# Side-chain variants of a nanobody against a Negativicutes amidase

The target was an N-acetylmuramoyl-L-alanine amidase from Negativicutes, a member of an enzyme family that cleaves bacterial peptidoglycan.

Target sequence, possibly one domain of the protein: MNRRDFIRLSAAVSLGFNLLPLFPLAKAAASPRIEGWEPPIYRRFLQFTEYEKRPGTDRIVIHNTGFPTDKDSTAAEIHEFHQKNNGWAGIGYHYLIRKNGMIEQGRRPGMIGAHAYHYNKTSIGICLAGNFNLGQPTKEQLDSLKLLTAWLCEKYHLDPMKKGVIVGHRDLNDTDCPGDNLYSRLPKIRRYCRDFEH

Starting nanobody: QLQLQESGPGLVKPSETLSLTCTVSGGSINNEDYYWSWIRQPPGKGLEWIGHIVLSGYTNYNPSLKNRVTISVDTSKNQFSLKLSSVTAADTAVYYCARFRLGSRKPVSRGQGTLVTVSS

A model of the two together, with the target as the first chain:
Amino acid sequence: MNRRDFIRLSAAVSLGFNLLPLFPLAKAAASPRIEGWEPPIYRRFLQFTEYEKRPGTDRIVIHNTGFPTDKDSTAAEIHEFHQKNNGWAGIGYHYLIRKNGMIEQGRRPGMIGAHAYHYNKTSIGICLAGNFNLGQPTKEQLDSLKLLTAWLCEKYHLDPMKKGVIVGHRDLNDTDCPGDNLYSRLPKIRRYCRDFEH
Amino acid sequence: QLQLQESGPGLVKPSETLSLTCTVSGGSINNEDYYWSWIRQPPGKGLEWIGHIVLSGYTNYNPSLKNRVTISVDTSKNQFSLKLSSVTAADTAVYYCARFRLGSRKPVSRGQGTLVTVSS
Repeated sequence: MNRRDFIRLSAAVSLGFNLLPLFPLAKAAASPRIEGWEPPIYRRFLQFTEYEKRPGTDRIVIHNTGFPTDKDSTAAEIHEFHQKNNGWAGIGYHYLIRKNGMIEQGRRPGMIGAHAYHYNKTSIGICLAGNFNLGQPTKEQLDSLKLLTAWLCEKYHLDPMKKGVIVGHRDLNDTDCPGDNLYSRLPKIRRYCRDFEH
Repeated sequence: QLQLQESGPGLVKPSETLSLTCTVSGGSINNEDYYWSWIRQPPGKGLEWIGHIVLSGYTNYNPSLKNRVTISVDTSKNQFSLKLSSVTAADTAVYYCARFRLGSRKPVSRGQGTLVTVSS
């Protein structure tokens, strides 16, 4: 690119009005695909007492924290709770979604979790903070859940519509988790994931 | 009426560092409900995600650029920044800063973009 061509291209961009679509970006503003995008995952340093690698991934399991009130929780609080009260290496879930939709990493995704008895070796556990027999997931939590789950399905090559791939904890163990008000949303989450990359 | 404005040199020599700043006005960058991203569009190509930063300073970068990218935030100046090291002609693009709501990959605010040309 010579200096004259650079000046013309720069001048078009710096005019600052209808010249922004010099690249085919104008159509992208309606519904752009951004190559390489990953969800914003907040990682707090959490010290685990033990580590064991997962041999693979065939399932995503959806949880709630399920305390007696529909309260928010942080990954650090759950990490301490699982260590102190359960004697576990740390937080059993791989991801926690706060009430405002913030995605916090819990247990490193390559580690075997502690969230679904007999199913931990090949599953990712996603937990939403709250009690969804008592309250509703927030819009922000559902938005983050569908984006995170869709991204994980792409990452691990999972078919979100295949039976047994995206499940609630109650589908695997004898529990009310993830609560009725979240469990009932899973079919829509699966359809979002199906359409996310197709 | 939050607005984002990119600033920095429009011409960078090969092997040097591209440095851009996004200035946020009409609202505070210090807000846990949002994350802040750099995105670029090379001529005739689609949008490419460079990386993002959340308020705590945690960053995540496109793996294809990871060793060359640094994103930082300065809440006292209401700004966040991009440094891309060791640039080549392939890094010529329109660079955008953008604000995203947590749980969305559709920007709620975006700068107008600034062309950066990598040329001798």

The site centred on a target loop running from I34 to R43, which mixes hydrophobic and charged side chains. Nanobody framework residues L47 and W49 made backbone-to-backbone hydrogen bonds with target E35, and all three CDRs contacted the loop. Numbering is sequential along each chain and follows no antibody scheme.

All structures and binding outcomes described here were computed predictions, not measurements. Each step was made on, and compared with, the template, meaning the best design up to that point.

## H52M

H52M in CDR2 was expected to reduce affinity sharply. The histidine had rested against target P40, and with methionine the nanobody could not be placed reliably. A flexible chain may be a poor substitute for a flat ring against proline.

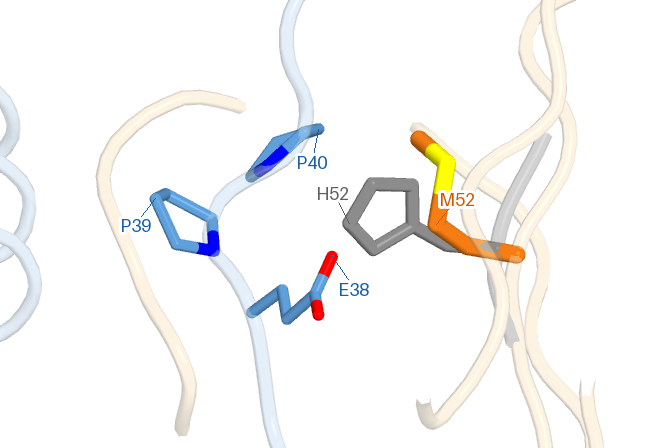
H52M near target E38, P39 and P40, with the old side chain in gray, the new one in orange and target residues in blue. Dashes in these pictures mark polar contacts in a single prediction; the text follows the consensus of the predictions, so the two can differ.

## G103V

Predicted affinity fell with G103V in CDR3. Glycine had only grazed the target helix bearing D143, S144 and L147. Valine contacted target D143 and made a backbone hydrogen bond to target Y192, but the nanobody shifted. New contacts, including a salt bridge from binder R105 to target E154, apparently did not compensate for a pose that separated binder Y35 from target P40.

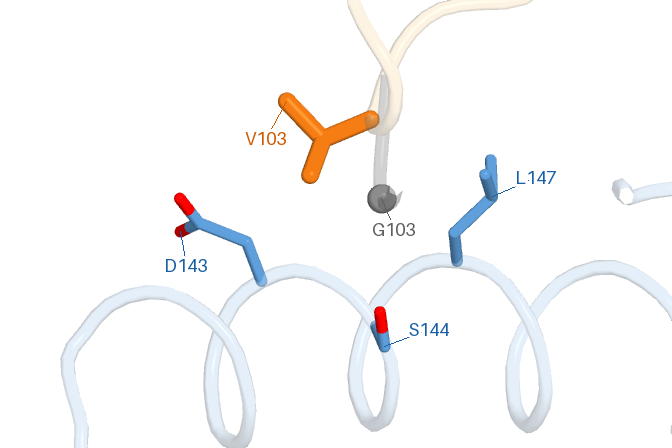
G103V beside target D143, S144 and L147.

## Y35E

The CDR1 mutation Y35E brought a large loss of expected affinity. Tyrosine had lain against target P40, and the variant had no dependable binding pose. A charged carboxylate probably suited the nonpolar proline much less than an aromatic ring did.

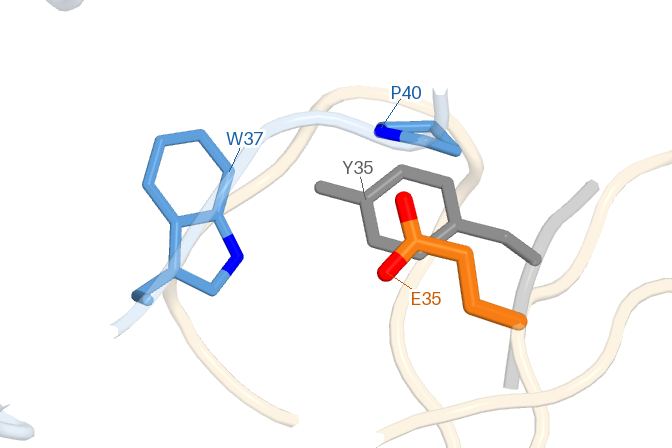
Y35E with target W37 and P40.

## H52Y

H52Y was predicted to reduce affinity. Tyrosine kept the contact with target P40, added one with P39 and hydrogen-bonded to the target backbone at P39 and I41. However, the pose moved and binder W49 lost its backbone bond to target E35, suggesting that the larger ring fitted at the framework's expense.

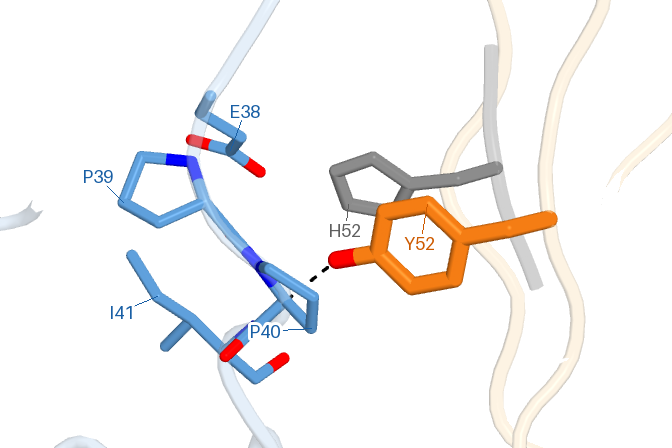
H52Y along target E38 to I41.

## N60Y

Modelled affinity dropped steeply with N60Y in CDR2. Asparagine had only brushed target P39, and tyrosine left the complex without a reliable arrangement, perhaps for lack of room beside the loop.

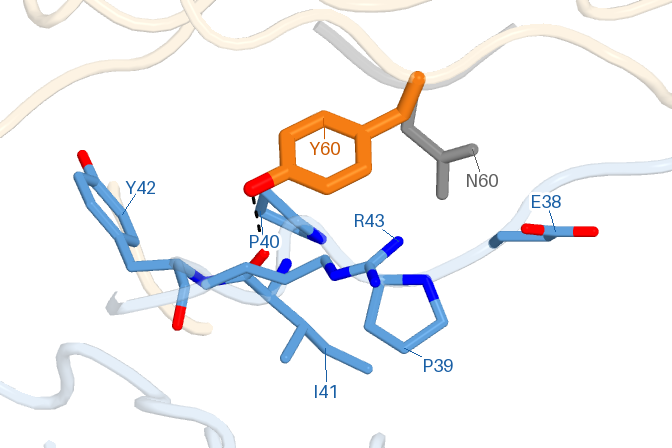
N60Y beside target E38 to R43.

## Y58S

Y58S in CDR2 was expected to enhance affinity, and the variant became the template. Tyrosine had leaned on target R43, whereas serine hydrogen-bonded to that residue's backbone. In the adjusted pose, binder V54 met target Y42, binder N60 hydrogen-bonded to target R43, and binder F100 reached target I34. The smaller side chain may have let the nanobody settle more closely along the loop.

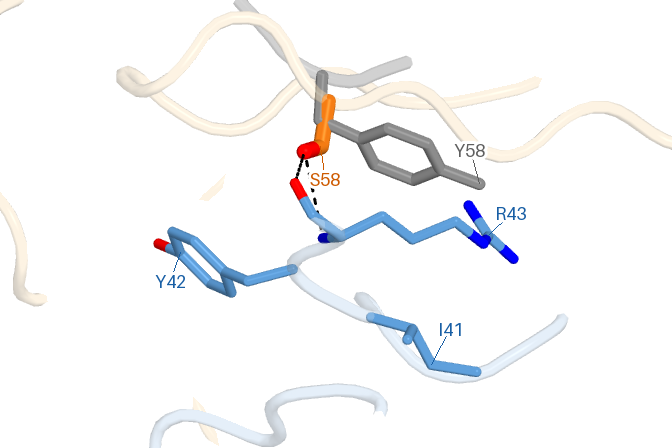
Y58S with target I41, Y42 and R43.

## F100R

In CDR3, F100R greatly weakened predicted binding. Phenylalanine had made a hydrophobic contact with target I34, and no trustworthy pose emerged with arginine. Placing a charge against isoleucine was a likely cause.

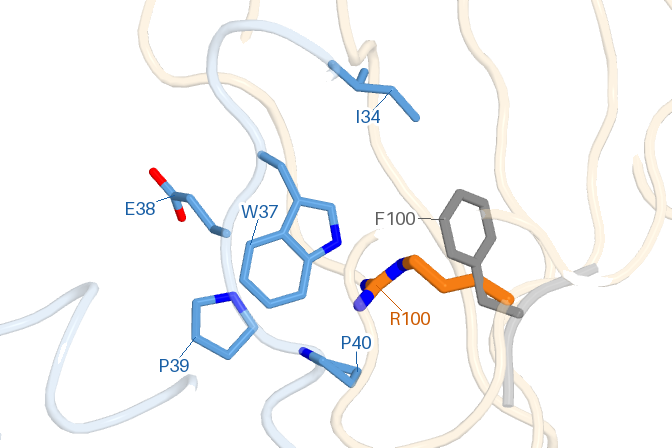
F100R overlaid on the template's pose, near target I34, W37 and P40.

## R105V + K106E

Together, R105V + K106E in CDR3 were expected to reduce affinity substantially. Arginine had spanned target W37, L147 and F196, but the shorter valine reached only the first two. Binder residue 106 had no stable contact as lysine or glutamate. The pose also moved, parting binder I39 from target I34. Lost packing could explain the result, although the two mutations were not tested separately.

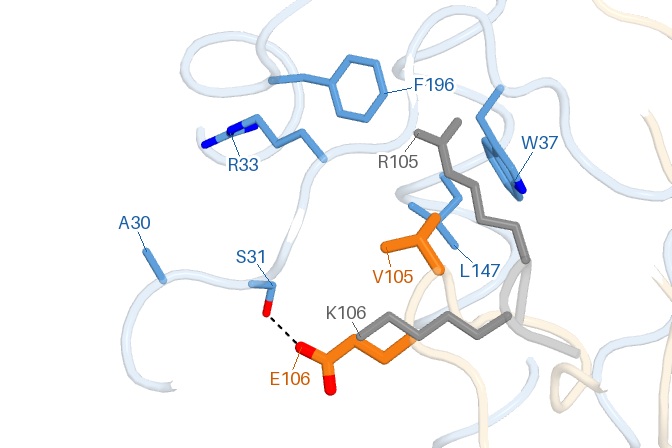
R105V + K106E with target S31, W37, L147 and F196.

## V54Y + S58V

The CDR2 pair V54Y + S58V lowered computed affinity. Binder residue 54 moved from target Y42 to M102, while binder residue 58 traded its hydrogen bond to the target R43 backbone for packing against Y42. The shifted nanobody gained contacts with target F23 and S10, but binder T59 lost its bond to target R43 and binder F100 left target I34. A looser hold on the loop seemed plausible, with neither mutation singled out.

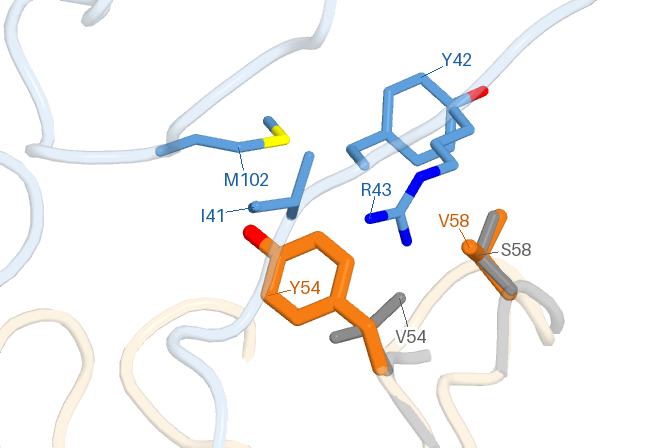
V54Y + S58V near target Y42, R43 and M102, with the template overlaid on the new pose.

## H52I + R105Q

A large reduction in affinity was predicted for H52I + R105Q. Histidine had covered target P40, and arginine had lain across target W37, L147 and F196. The variant could not be positioned with confidence, and disruption of either patch might have been responsible.

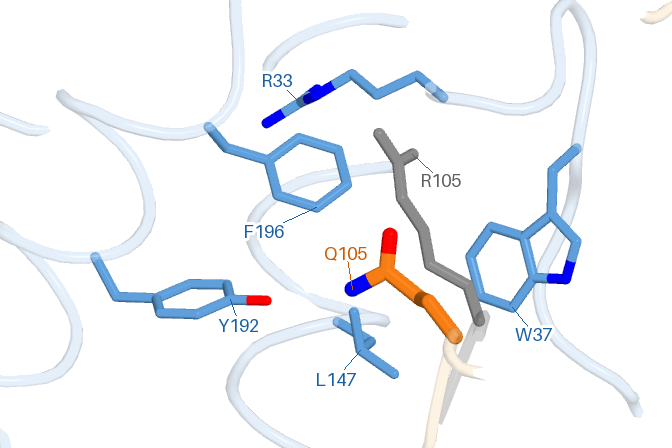
R105Q from the double variant, overlaid on the template's pose near target W37, L147 and F196.

## G103I

G103I was expected to reduce affinity severely. Glycine had skimmed target D143, S144 and L147, whereas isoleucine yielded no credible pose. Taken with G103V, this suggested little room for branched side chains against the helix.

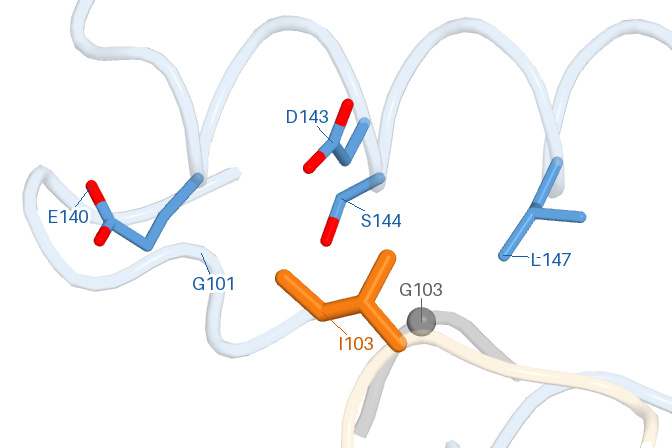
G103I beside target E140, D143, S144 and L147.

## N60D

With N60D, predicted affinity fell markedly. In this template, asparagine hydrogen-bonded to target R43 and the target I41 backbone; with aspartate, the placement became uncertain. Aspartate is similar in size and might attract arginine, but it lacks the amide's hydrogen-bond donor, which may have mattered more.

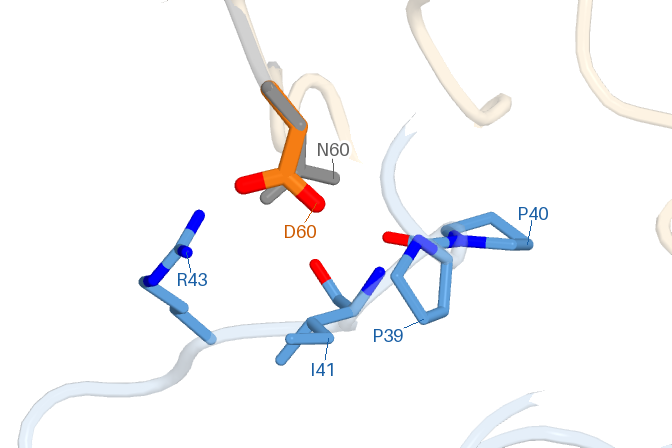
N60D overlaid on the template's pose, near target I41 and R43.

## P107W

P107W in CDR3 strongly reduced modelled affinity. Proline had no persistent target contact and the variant had no reliable pose, so contacts did not explain the loss. Proline's restricted backbone may have helped shape CDR3.

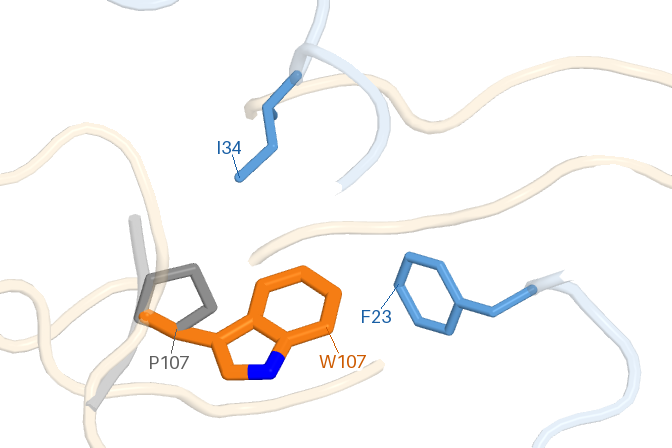
P107W overlaid on the template's pose, with target F23 and I34.

## Y35W

Y35W was expected to weaken binding greatly. The template's tyrosine hydrogen-bonded to target W37 and rested on P40. Tryptophan touched both but lost the hydrogen bond, and binder T59 lost its backbone bond to target R43. Alongside Y35E, this pointed to a need for tyrosine's particular combination of ring and hydroxyl.

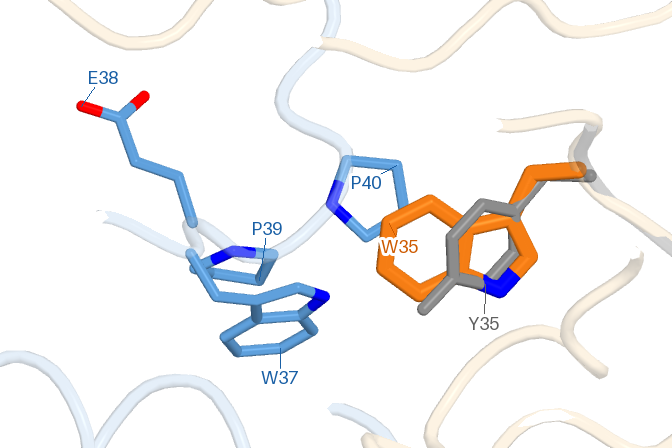
Y35W near target W37 and P40, with the template overlaid on the new pose.

## L55G

L55G in CDR2 was expected to enhance affinity greatly and was carried forward with Y58S. Leucine had no stable target contact, and glycine only grazed target Y42 and M102. The gains lay elsewhere, as binder V54, S58 and L102 picked up contacts with target P40, Y42 and N100, respectively. Less bulk or greater backbone freedom may have improved the fit of these residues.

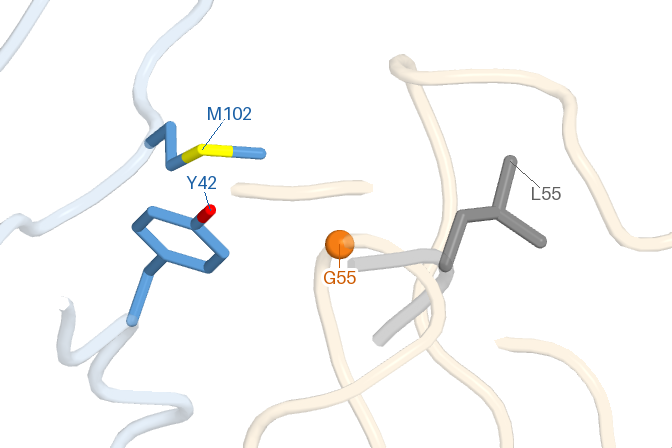
L55G with target Y42 and M102.

## K106V

K106V left predicted affinity essentially unchanged, and the template kept its lysine. Both side chains lay against target S31, suggesting that this contact did not depend on a positive charge.

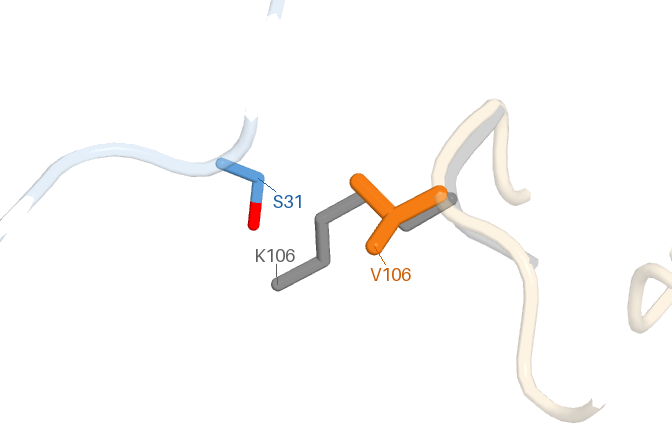
K106V beside target S31.

## S56G + G57E

Expected affinity rose with S56G + G57E in CDR2, and both mutations entered the template. Neither original residue had engaged the target consistently, nor did the new G56. Glutamate, however, packed against target Y42 and hydrogen-bonded to it, as its methylene groups and carboxylate allow. This was a plausible source of the gain, but a contribution from the glycine could not be excluded.

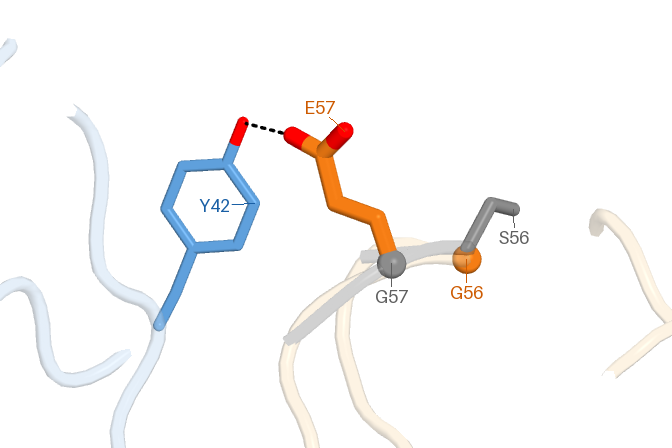
S56G + G57E with target Y42.

## P107R

P107R was predicted to reduce affinity sharply. Proline had made only glancing contact with target I34, and the arginine variant had no well-defined placement. As with P107W, an altered CDR3 conformation seemed a likelier cause than a lost contact.

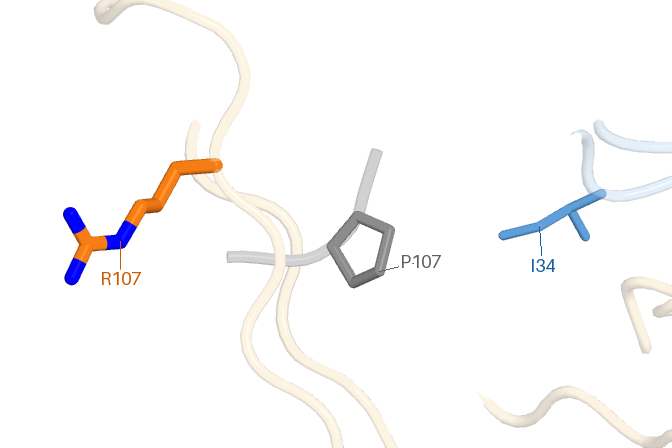
P107R overlaid on the template's pose, near target I34.

## L55G + S56G + G57E + Y58S

The best design combined these four CDR2 mutations. Its expected affinity was far higher than that of the starting nanobody, and its interface was predicted with confidence.

Final nanobody: QLQLQESGPGLVKPSETLSLTCTVSGGSINNEDYYWSWIRQPPGKGLEWIGHIVGGESTNYNPSLKNRVTISVDTSKNQFSLKLSSVTAADTAVYYCARFRLGSRKPVSRGQGTLVTVSS

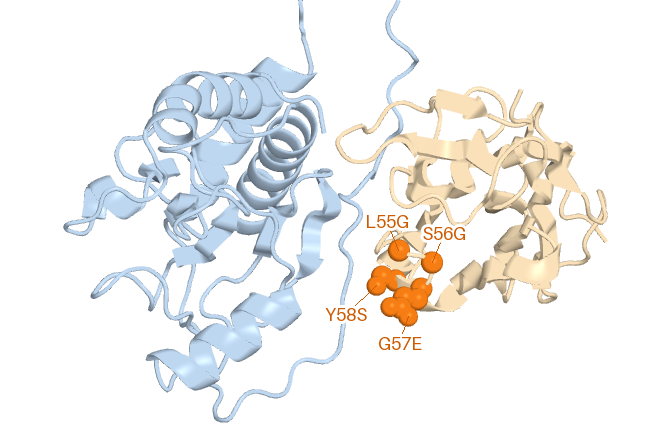
The final complex, with the target in pale blue, the nanobody in pale orange and side chains that differ from the start as orange spheres.

Overall, the predictions favored a binder that followed the target's I34 to R43 loop closely. At one end, binder L47 and W49 paired with the target E35 backbone, while hydrophobic binder residues I39, L47 and F100 gathered around target I34. In the middle, target P40 was best served by tyrosine at binder position 35 and histidine at 52. At the other end, the predictions favored a compact, glycine-containing CDR2, with binder V54 and E57 against target Y42, and small, neutral hydrogen-bonding side chains at binder positions 58 and 60 engaging target R43 and I41.

In CDR3, the favored design placed L102 against target N100 to M102, formed a salt bridge from R101 to target E140, and laid the long R105 side chain across target W37, L147 and F196. Within the binder, the predictions argued against branched residues at 103, replacement of P107, glutamate at 35, aspartate at 60, arginine at 100, and larger aromatic side chains at 35, 52 or 60. Added local contacts were not enough when backbone hydrogen bonds to the target loop were lost.